The starting design is a 117-residue nanobody (VHH) modelled against a largely helical surface of D-dopachrome decarboxylase from Mytilus. Every structure and outcome here reflects a prediction of the interface, not a laboratory measurement.

Target sequence: MPIVQVTTSLNKGLIPTDFAKKFSAFLAETLDKPIEKITLVITCDALVCNAGDESPFMLISIISIARFNEKDNPGYTDKITTFVKEETKLPGNKVQIVYTDLQPHMAGKGK

Starting binder sequence: QVQLQESGGGLVQPGGSLRLSCAASGSISSFLSMGWYRQAPGKQRELVAAIFSFGSTLYADSVKGRFTISRDNAKNTVYLQMNSLKPEDTAVYYCTALDDSTGERYWGQGTQVTVSS

Co-folded model of the target and the binder:
């Protein structure tokens, strides 16, 4: 079920061509979720202003069932920002992550 | 059908070291990731370490700096070097692999690691 939305000011050409598959595999291990349950959307070339600054930045929204809480979230943030830095060279202070803990009844999928 | 065979578990004193091995029946280059989970009695299974086909590694916070995952593609084997072992590292350690093409996850049978004086 994890639904992941990445919005970044990085140009599409600066994102590795296999970034979506790599990040999905990384999230499958990090969140202990089947990779076939992960949906990842990446929007590049966005205009992002953070604290009045338009330098390169990445926003990540992660929605999942039964994974996100005060105890575990800091560990996820550390692992994900490390992965992003390795793949895109974007430093951790330019990555912001929002976690949404979803109840099962709040999600649906077509047949 | 992929088979994963763990070895290298055993009894060790606190502060000691062990090296776990996981041999795959097929080429490990066909996996997006390989890694190790562990489960102690009465606890949920937890990730210990993973190594990805693209070279990145992932460690649980509790083992970072003490454990090192690596792989040898020629031997189709993934290793977990466990240093500075503590009693809380006592668990059954399971090798796991994530198939690149199908997304299917394979598990080994597990190997016992016991850290006790």
């Amino acid at each position: 079920m994890p639904i992941v939305q990445v919005t970044t000011s990085l140009n599409k050409g600066l994102i590795p061509t296999d970034f979506a598959k790599k990040f999905s595999a990384f999230l499958a291990e990090t969140l202990d979720k089947p990779i076939e349950k992960i949906t990842l959307v990446i929007t590049c070339d966005a205009l992002v202003c953070n604290a009045g600054d338009e330098s390169p930045f990445m926003l990540i929204s992660i929605i999942s069932i039964a994974r996100f809480n005060e105890k575990d979230n800091p560990g996820y943030t550390d692992k994900i920002t490390t992965f992003v830095k390795e793949e895109t060279k974007l430093p951790g202070n330019k990555v912001q992550i929002v976690y949404t803990d979803l109840q099962p009844h709040m999600a649906g999928k077509g047949k | 059908q992929v088979q994963l065979q763990e070895s290298g578990g055993g009894l060790v004193q606190p502060g000691g070291s062990l090296r776990l091995s996981c041999a795959a029946s097929g080429s490990i280059s066909s996996f997006l990731s390989m890694g190790w989970y562990r489960q102690a009695p009465g606890k949920q299974r937890e990730l210990v370490a993973a190594i990805f086909s693209f070279g990145s590694t992932l460690y649980a916070d509790s083992v970072k700096g003490r454990f090192t995952i690596s792989r040898d593609n020629a031997k189709n084997t993934v290793y977990l070097q466990m240093n500075s072992l503590k009693p809380e590292d006592t668990a059954v350690y399971y090798c796991t692999a994530l198939d690149d093409s199908t997304g299917e996850r394979y598990w080994g049978q597990g190997t016992q690691v016991t850290v006790s004086s």

Numbering runs sequentially along each chain rather than by an antibody scheme, and residues are the binder's unless marked as the target's. In CDR2, F52, F54 and L58 lie across a patch that includes target A25, F26 and F83, while S56 hydrogen-bonds to target E86. Target E29 takes hydrogen bonds from S33 and Y37 and a salt bridge from R105. L32 and L98 add packing, and D61, K64 and D100 pair with target K79, D78 and K21, respectively. This design is the first lead, and each mutant is built on the current lead.

The first mutant, S56I, replaces the CDR2 serine that hydrogen-bonds to target E86. Per the model, binding moves sharply downward relative to the current lead. No reliable pose emerges. Isoleucine cannot donate that hydrogen bond, and its branched, nonpolar side chain may sit poorly beside the carboxylate.

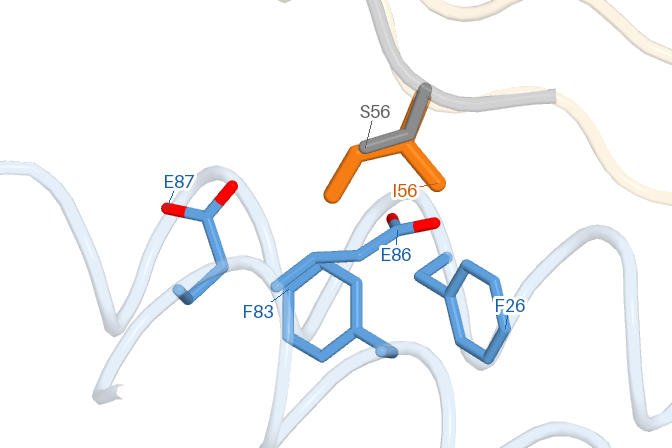
S56I is overlaid on the earlier pose, with the old side chain gray, the new one orange, and target F26, F83, E86 and E87 blue. Throughout, dashed lines are the polar contacts of just the one model drawn; the text counts only contacts that most of the models share.

A50D alters a CDR2 alanine that only grazes target E29. With this edit, predicted binding appears greatly diminished. The binder cannot be placed with confidence, plausibly because the added carboxylate repels that of the target glutamate.

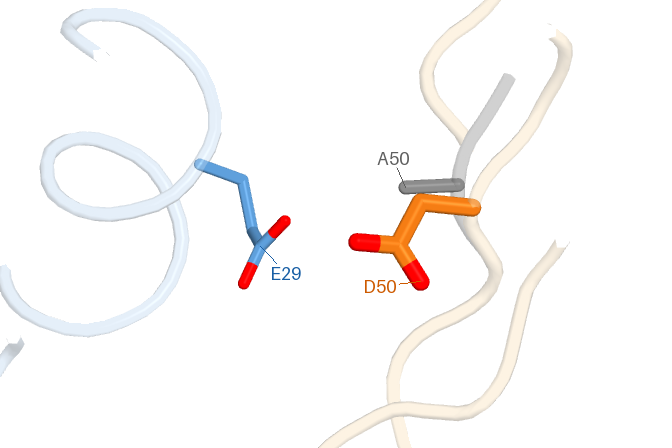
A50D is shown beside target E29.

L58F exchanges the CDR2 leucine resting on target F26, E29, T30 and K79. Binding is expected to decrease steeply relative to the current lead. The pose becomes uncertain, which suggests that a rigid ring does not fit the space leucine fills.

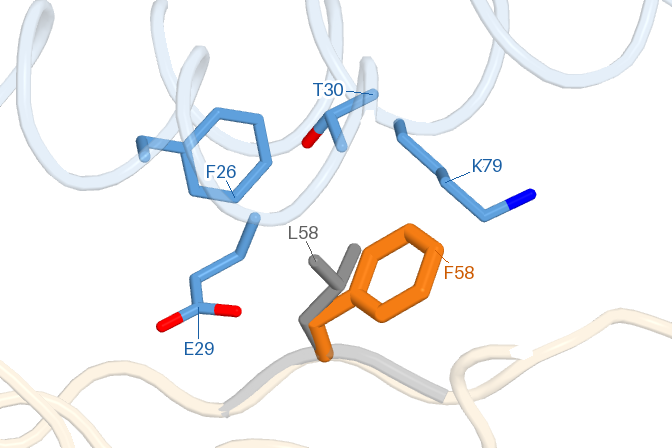
L58F is overlaid on the earlier pose near target F26, E29, T30 and K79.

Y59W+D100G changes a CDR2 tyrosine that brushes target K79 and the CDR3 aspartate paired with target K21. Modelled binding is worse than that of the current lead. W59 remains marginal, G100 has no stable partner, and the bridge from D61 to target K79 also disappears. Lost charge pairing is a likely cause, though the two edits cannot be separated.

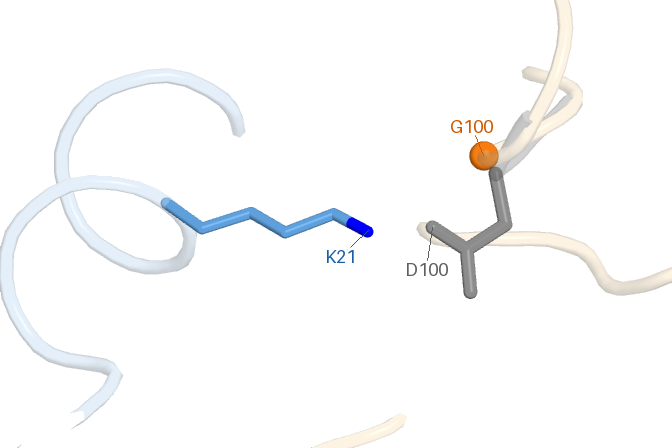
D100G is shown with target K21.

F52V+L98I edits the CDR2 ring covering target A25, F26 and E29, along with the CDR3 leucine against target I35. This mutant is predicted to bind far more loosely. It has no dependable pose, and either the smaller side chain at 52 or the shifted branch at 98 could disrupt packing.

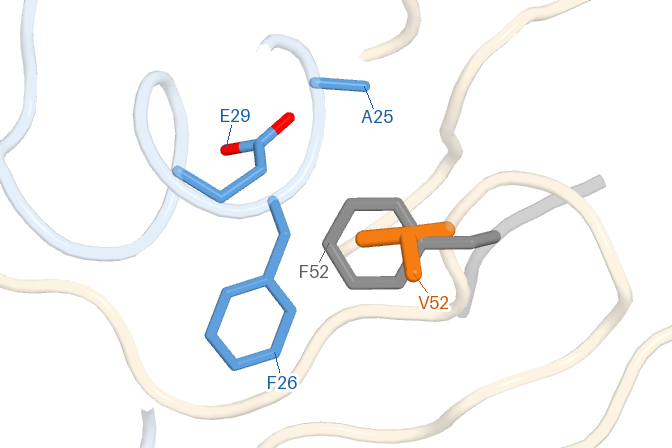
F52V is overlaid on the earlier pose near target A25, F26 and E29.

F54Y+L58F adds a hydroxyl to the CDR2 ring touching target K22 and F83, and again replaces the leucine over target F26 and T30. Computed binding drops far below that of the current lead. The binder's placement is unresolved. Since L58F does this alone, little can be inferred about tyrosine at 54.

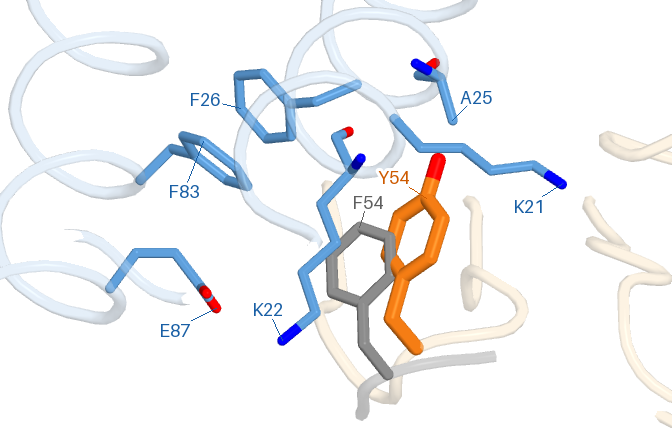
F54Y is overlaid on the earlier pose near target K21, K22, A25, F26, F83 and E87.

L58N puts an amide in place of the leucine lying on target F26, E29, T30 and K79. In its presence, modelled binding appears much weaker. No convincing pose is found. Asparagine is near leucine in size but polar, so together with L58F this suggests that the site needs both nonpolar character and a particular shape.

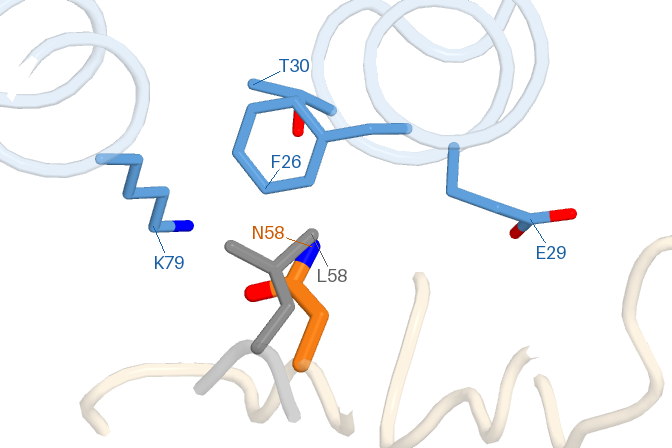
L58N is shown with target F26, E29, T30 and K79.

F52W enlarges the ring that covers target A25, F26 and E29. Binding is expected to fall markedly. The model cannot settle on a pose, perhaps because the indole is too bulky to lie against this part of the helix.

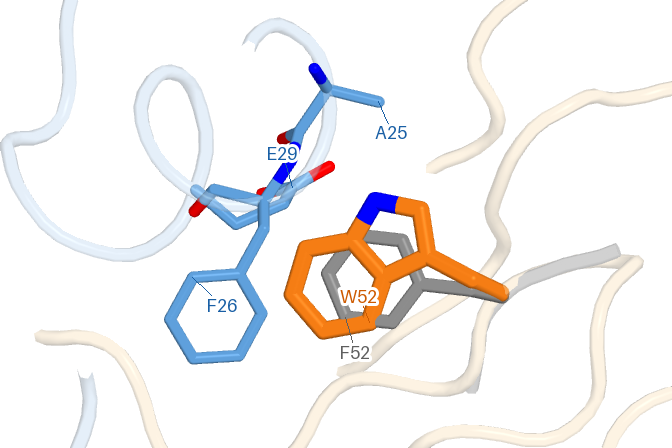
F52W is overlaid on the earlier pose beside target A25, F26 and E29.

S56G removes the side chain that hydrogen-bonds to target E86. Predicted binding is poorer than the current lead's. G56 makes no persistent contact, so the missing bond probably explains the loss. The penalty is milder than with isoleucine, possibly because glycine adds no awkward bulk.

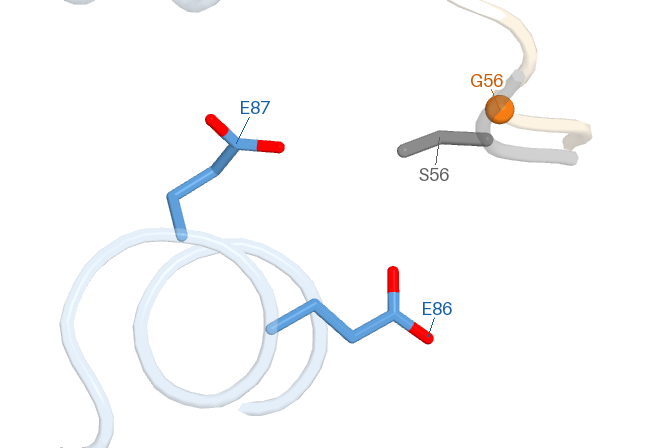
S56G is shown with target E86 and E87.

F54W enlarges the CDR2 ring that lies against target K22 and F83. The binder is predicted to hold the target much more tightly, and this mutant becomes the current lead. W54 packs against target K22 and A25 in place of K22 and F83, while framework Y37 gains contact with target D32. The broader indole may better cover the alanine and the lysine's hydrocarbon stem, although these contacts do not fully explain so large a gain.

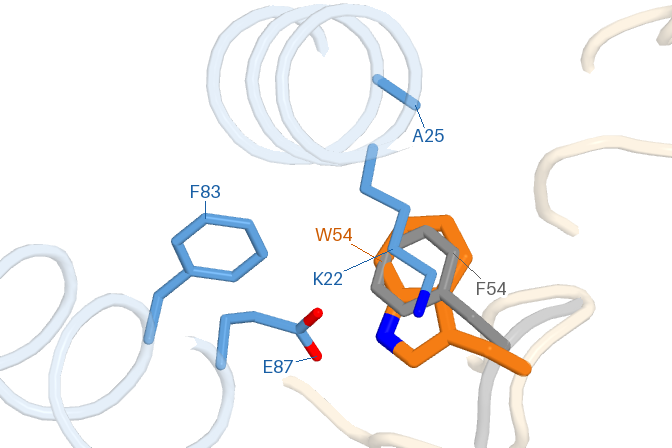
F54W is shown with target K22, A25, F83 and E87.

With W54 carried forward, F52I substitutes an aliphatic chain for the ring on target A25, F26 and E29. Per the model, binding moves steeply downward. No trustworthy pose remains, implying that hydrophobicity alone cannot replace the flat phenyl face.

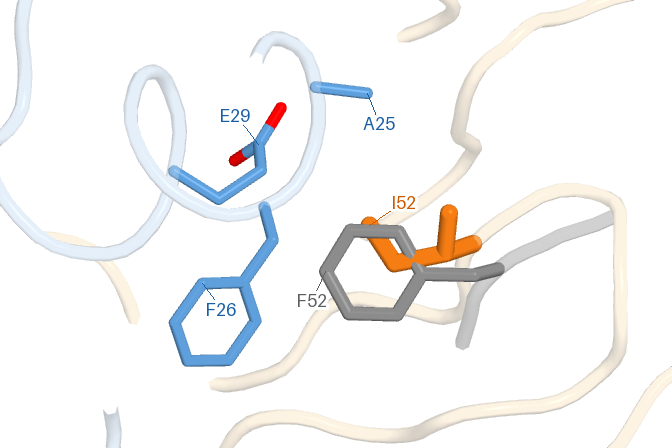
F52I is shown with target A25, F26 and E29.

A50D+L98I changes an alanine that now rests against target E29 and a leucine that now touches target A25 and I35. With both edits, predicted binding appears severely reduced. The pose is undetermined. A50D is damaging by itself in the starting design, so charge repulsion could suffice, and the effect of L98I remains unknown.

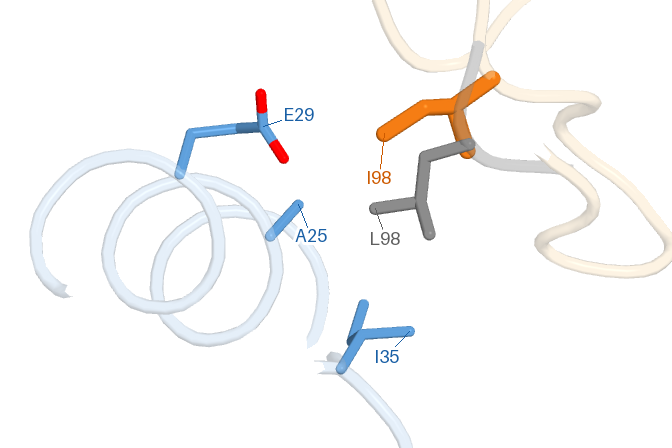
L98I is shown with target A25, E29 and I35.

F52V, this time alone, shrinks the side chain spanning target A25, F26 and E29. Binding is expected to decrease greatly from that of the current lead. The binder has no reliable placement even with L98 intact, probably because valine is too short to cover the patch.

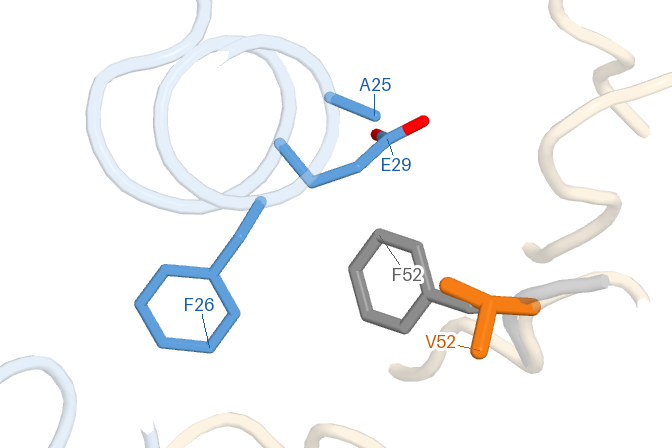
F52V is overlaid on the earlier pose with target A25, F26 and E29.

W54F+D100K restores phenylalanine where tryptophan meets target K22 and A25, and reverses the charge paired with target K21. Computed binding is far worse than the current lead's. F54 returns to target K22 and F83, and K100 finds no lasting partner. L32 loses contact with target K21, while Y37 gains a hydrogen bond to target D32. Giving up the indole could explain the drop, and the broken salt bridge may add to it.

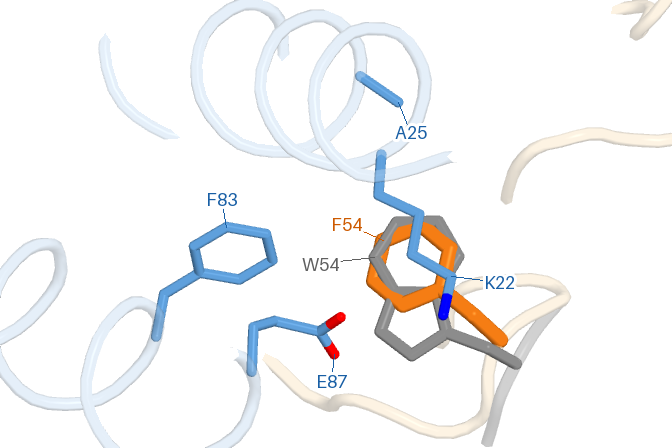
W54F is shown with target K22, A25, F83 and E87.

A50K places a long, positive side chain where alanine abuts target E29. The mutant is predicted to bind much more loosely. It yields no credible pose despite the complementary charge. Because aspartate and lysine both fare badly, lack of room seems a better explanation than repulsion alone.

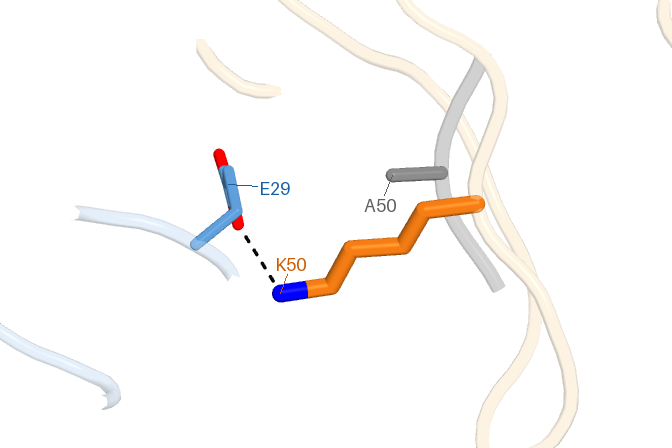
A50K is shown beside target E29.

F52A cuts the ring on target A25, F26 and E29 back to a methyl group. Modelled binding falls sharply relative to the current lead. The pose is again uncertain, consistent with the loss of a central packing surface that none of the tested substitutes reproduces.

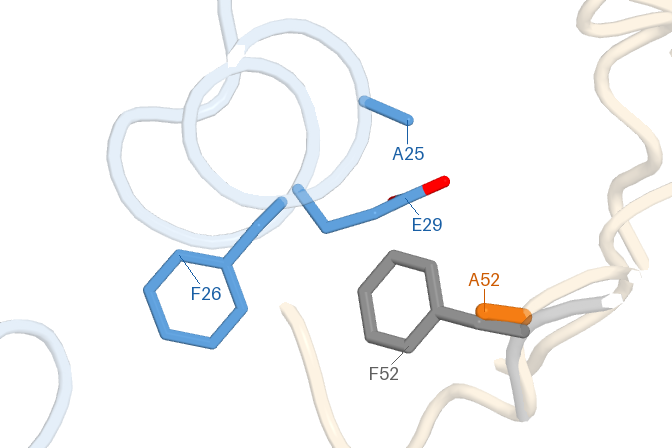
F52A is overlaid on the earlier pose near target A25, F26 and E29.

W54F+G103K replaces the tryptophan on target K22 and A25 and a CDR3 glycine that skims target I35 and E36. Predicted binding appears essentially unaffected, and the current lead stays. F54 contacts target K22 and F83, while K103 packs against target I35 and comes near the like charge of target K21. This mutant differs from the starting design only by G103K, so the lysine's packing plausibly makes up for the lost tryptophan.

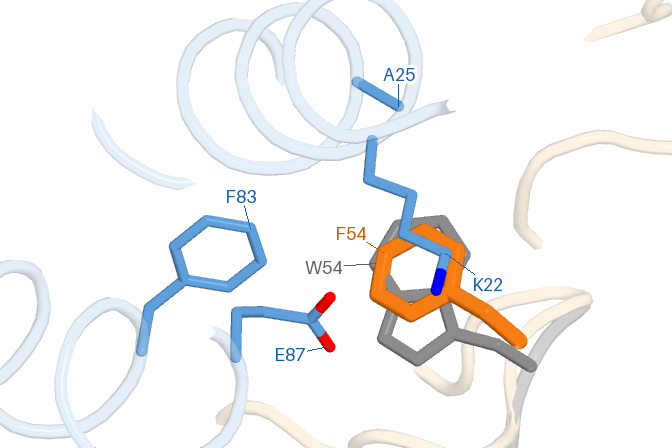
W54F is shown among target K22, A25, F83 and E87.

S56K puts lysine in place of the serine hydrogen-bonded to target E86. Binding is expected to increase, and this mutant becomes the current lead. K56 forms a salt bridge with target E86 and lies along target F26 and F83. Unlike isoleucine or glycine, lysine seems to serve both parts of the site, offering a flexible hydrocarbon stem to the rings and a charged tip to the carboxylate.

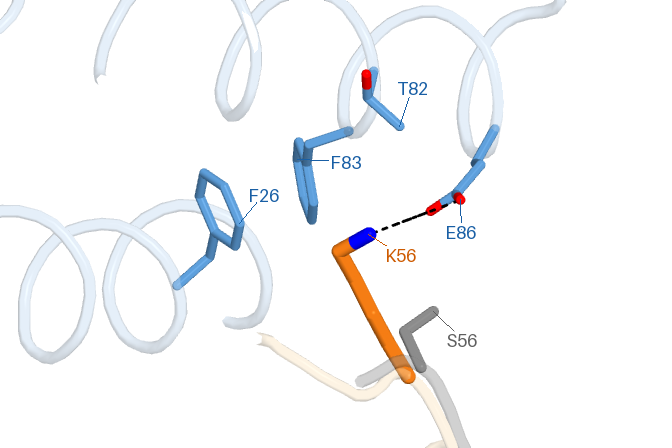
S56K is shown with target F26, T82, F83 and E86.

With W54 and K56 in place, S33T+G103K changes the CDR1 serine that touches and hydrogen-bonds to target E29, and the glycine at the edge of target I35 and E36. Predicted binding is better than that of the current lead, and both edits are kept. T33 still packs against target E29 but loses the hydrogen bond, K103 rests on target I35, and framework L47 gains contact with target E29. Added packing probably outweighs the lost bond. The earlier G103K mutant points to a contribution from lysine, but the share of S33T is unresolved.

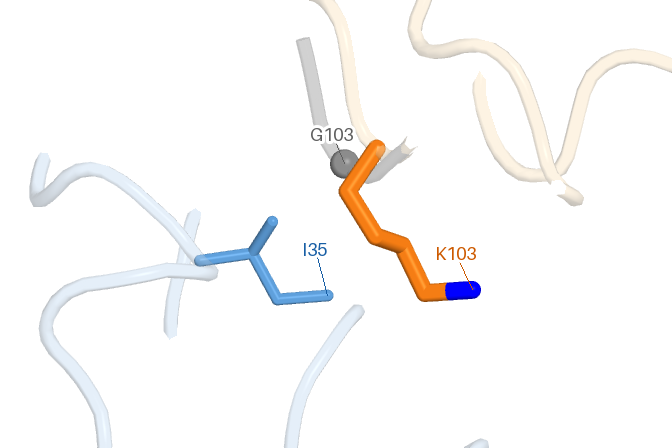
G103K is shown with target I35.

The best design overall is S33T+F54W+S56K+G103K, which has a confidently modelled interface and is predicted to bind far better than the starting design.

Final binder sequence: QVQLQESGGGLVQPGGSLRLSCAASGSISSFLTMGWYRQAPGKQRELVAAIFSWGKTLYADSVKGRFTISRDNAKNTVYLQMNSLKPEDTAVYYCTALDDSTKERYWGQGTQVTVSS

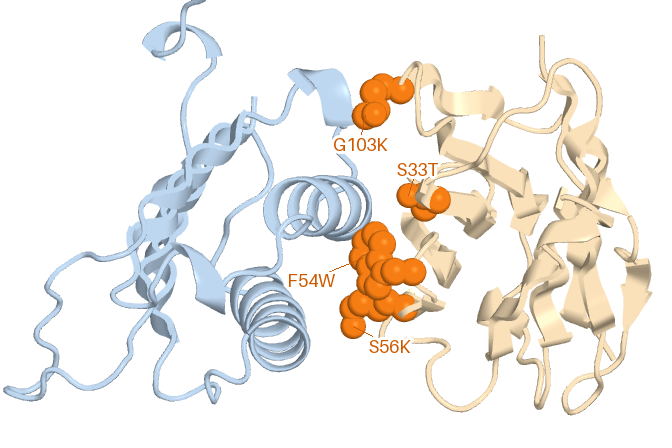
The whole final complex is shown with the target pale blue, the binder pale orange, and the side chains that differ from the start as orange spheres.

The predictions favor a binder whose CDR2 fits closely over target A25, F26 and E29, with phenylalanine at 52, leucine at 58 and a small alanine at 50. Beside this core, they favor tryptophan at 54 against target K22 and A25, and lysine at 56 reaching across target F26 and F83 to E86. Lysine at 103 also appears useful, joining L98 on target I35. The favored design surrounds this packing with polar partners: Y37 and R105 for target E29, R45 for target D32, D61 for target K79, and D100 for target K21, although none of these is tested by a single edit.

The predictions argue against shrinking or enlarging the ring at 52, placing an aromatic or polar side chain at 58, introducing either charge at 50, or leaving 56 without a polar group for target E86.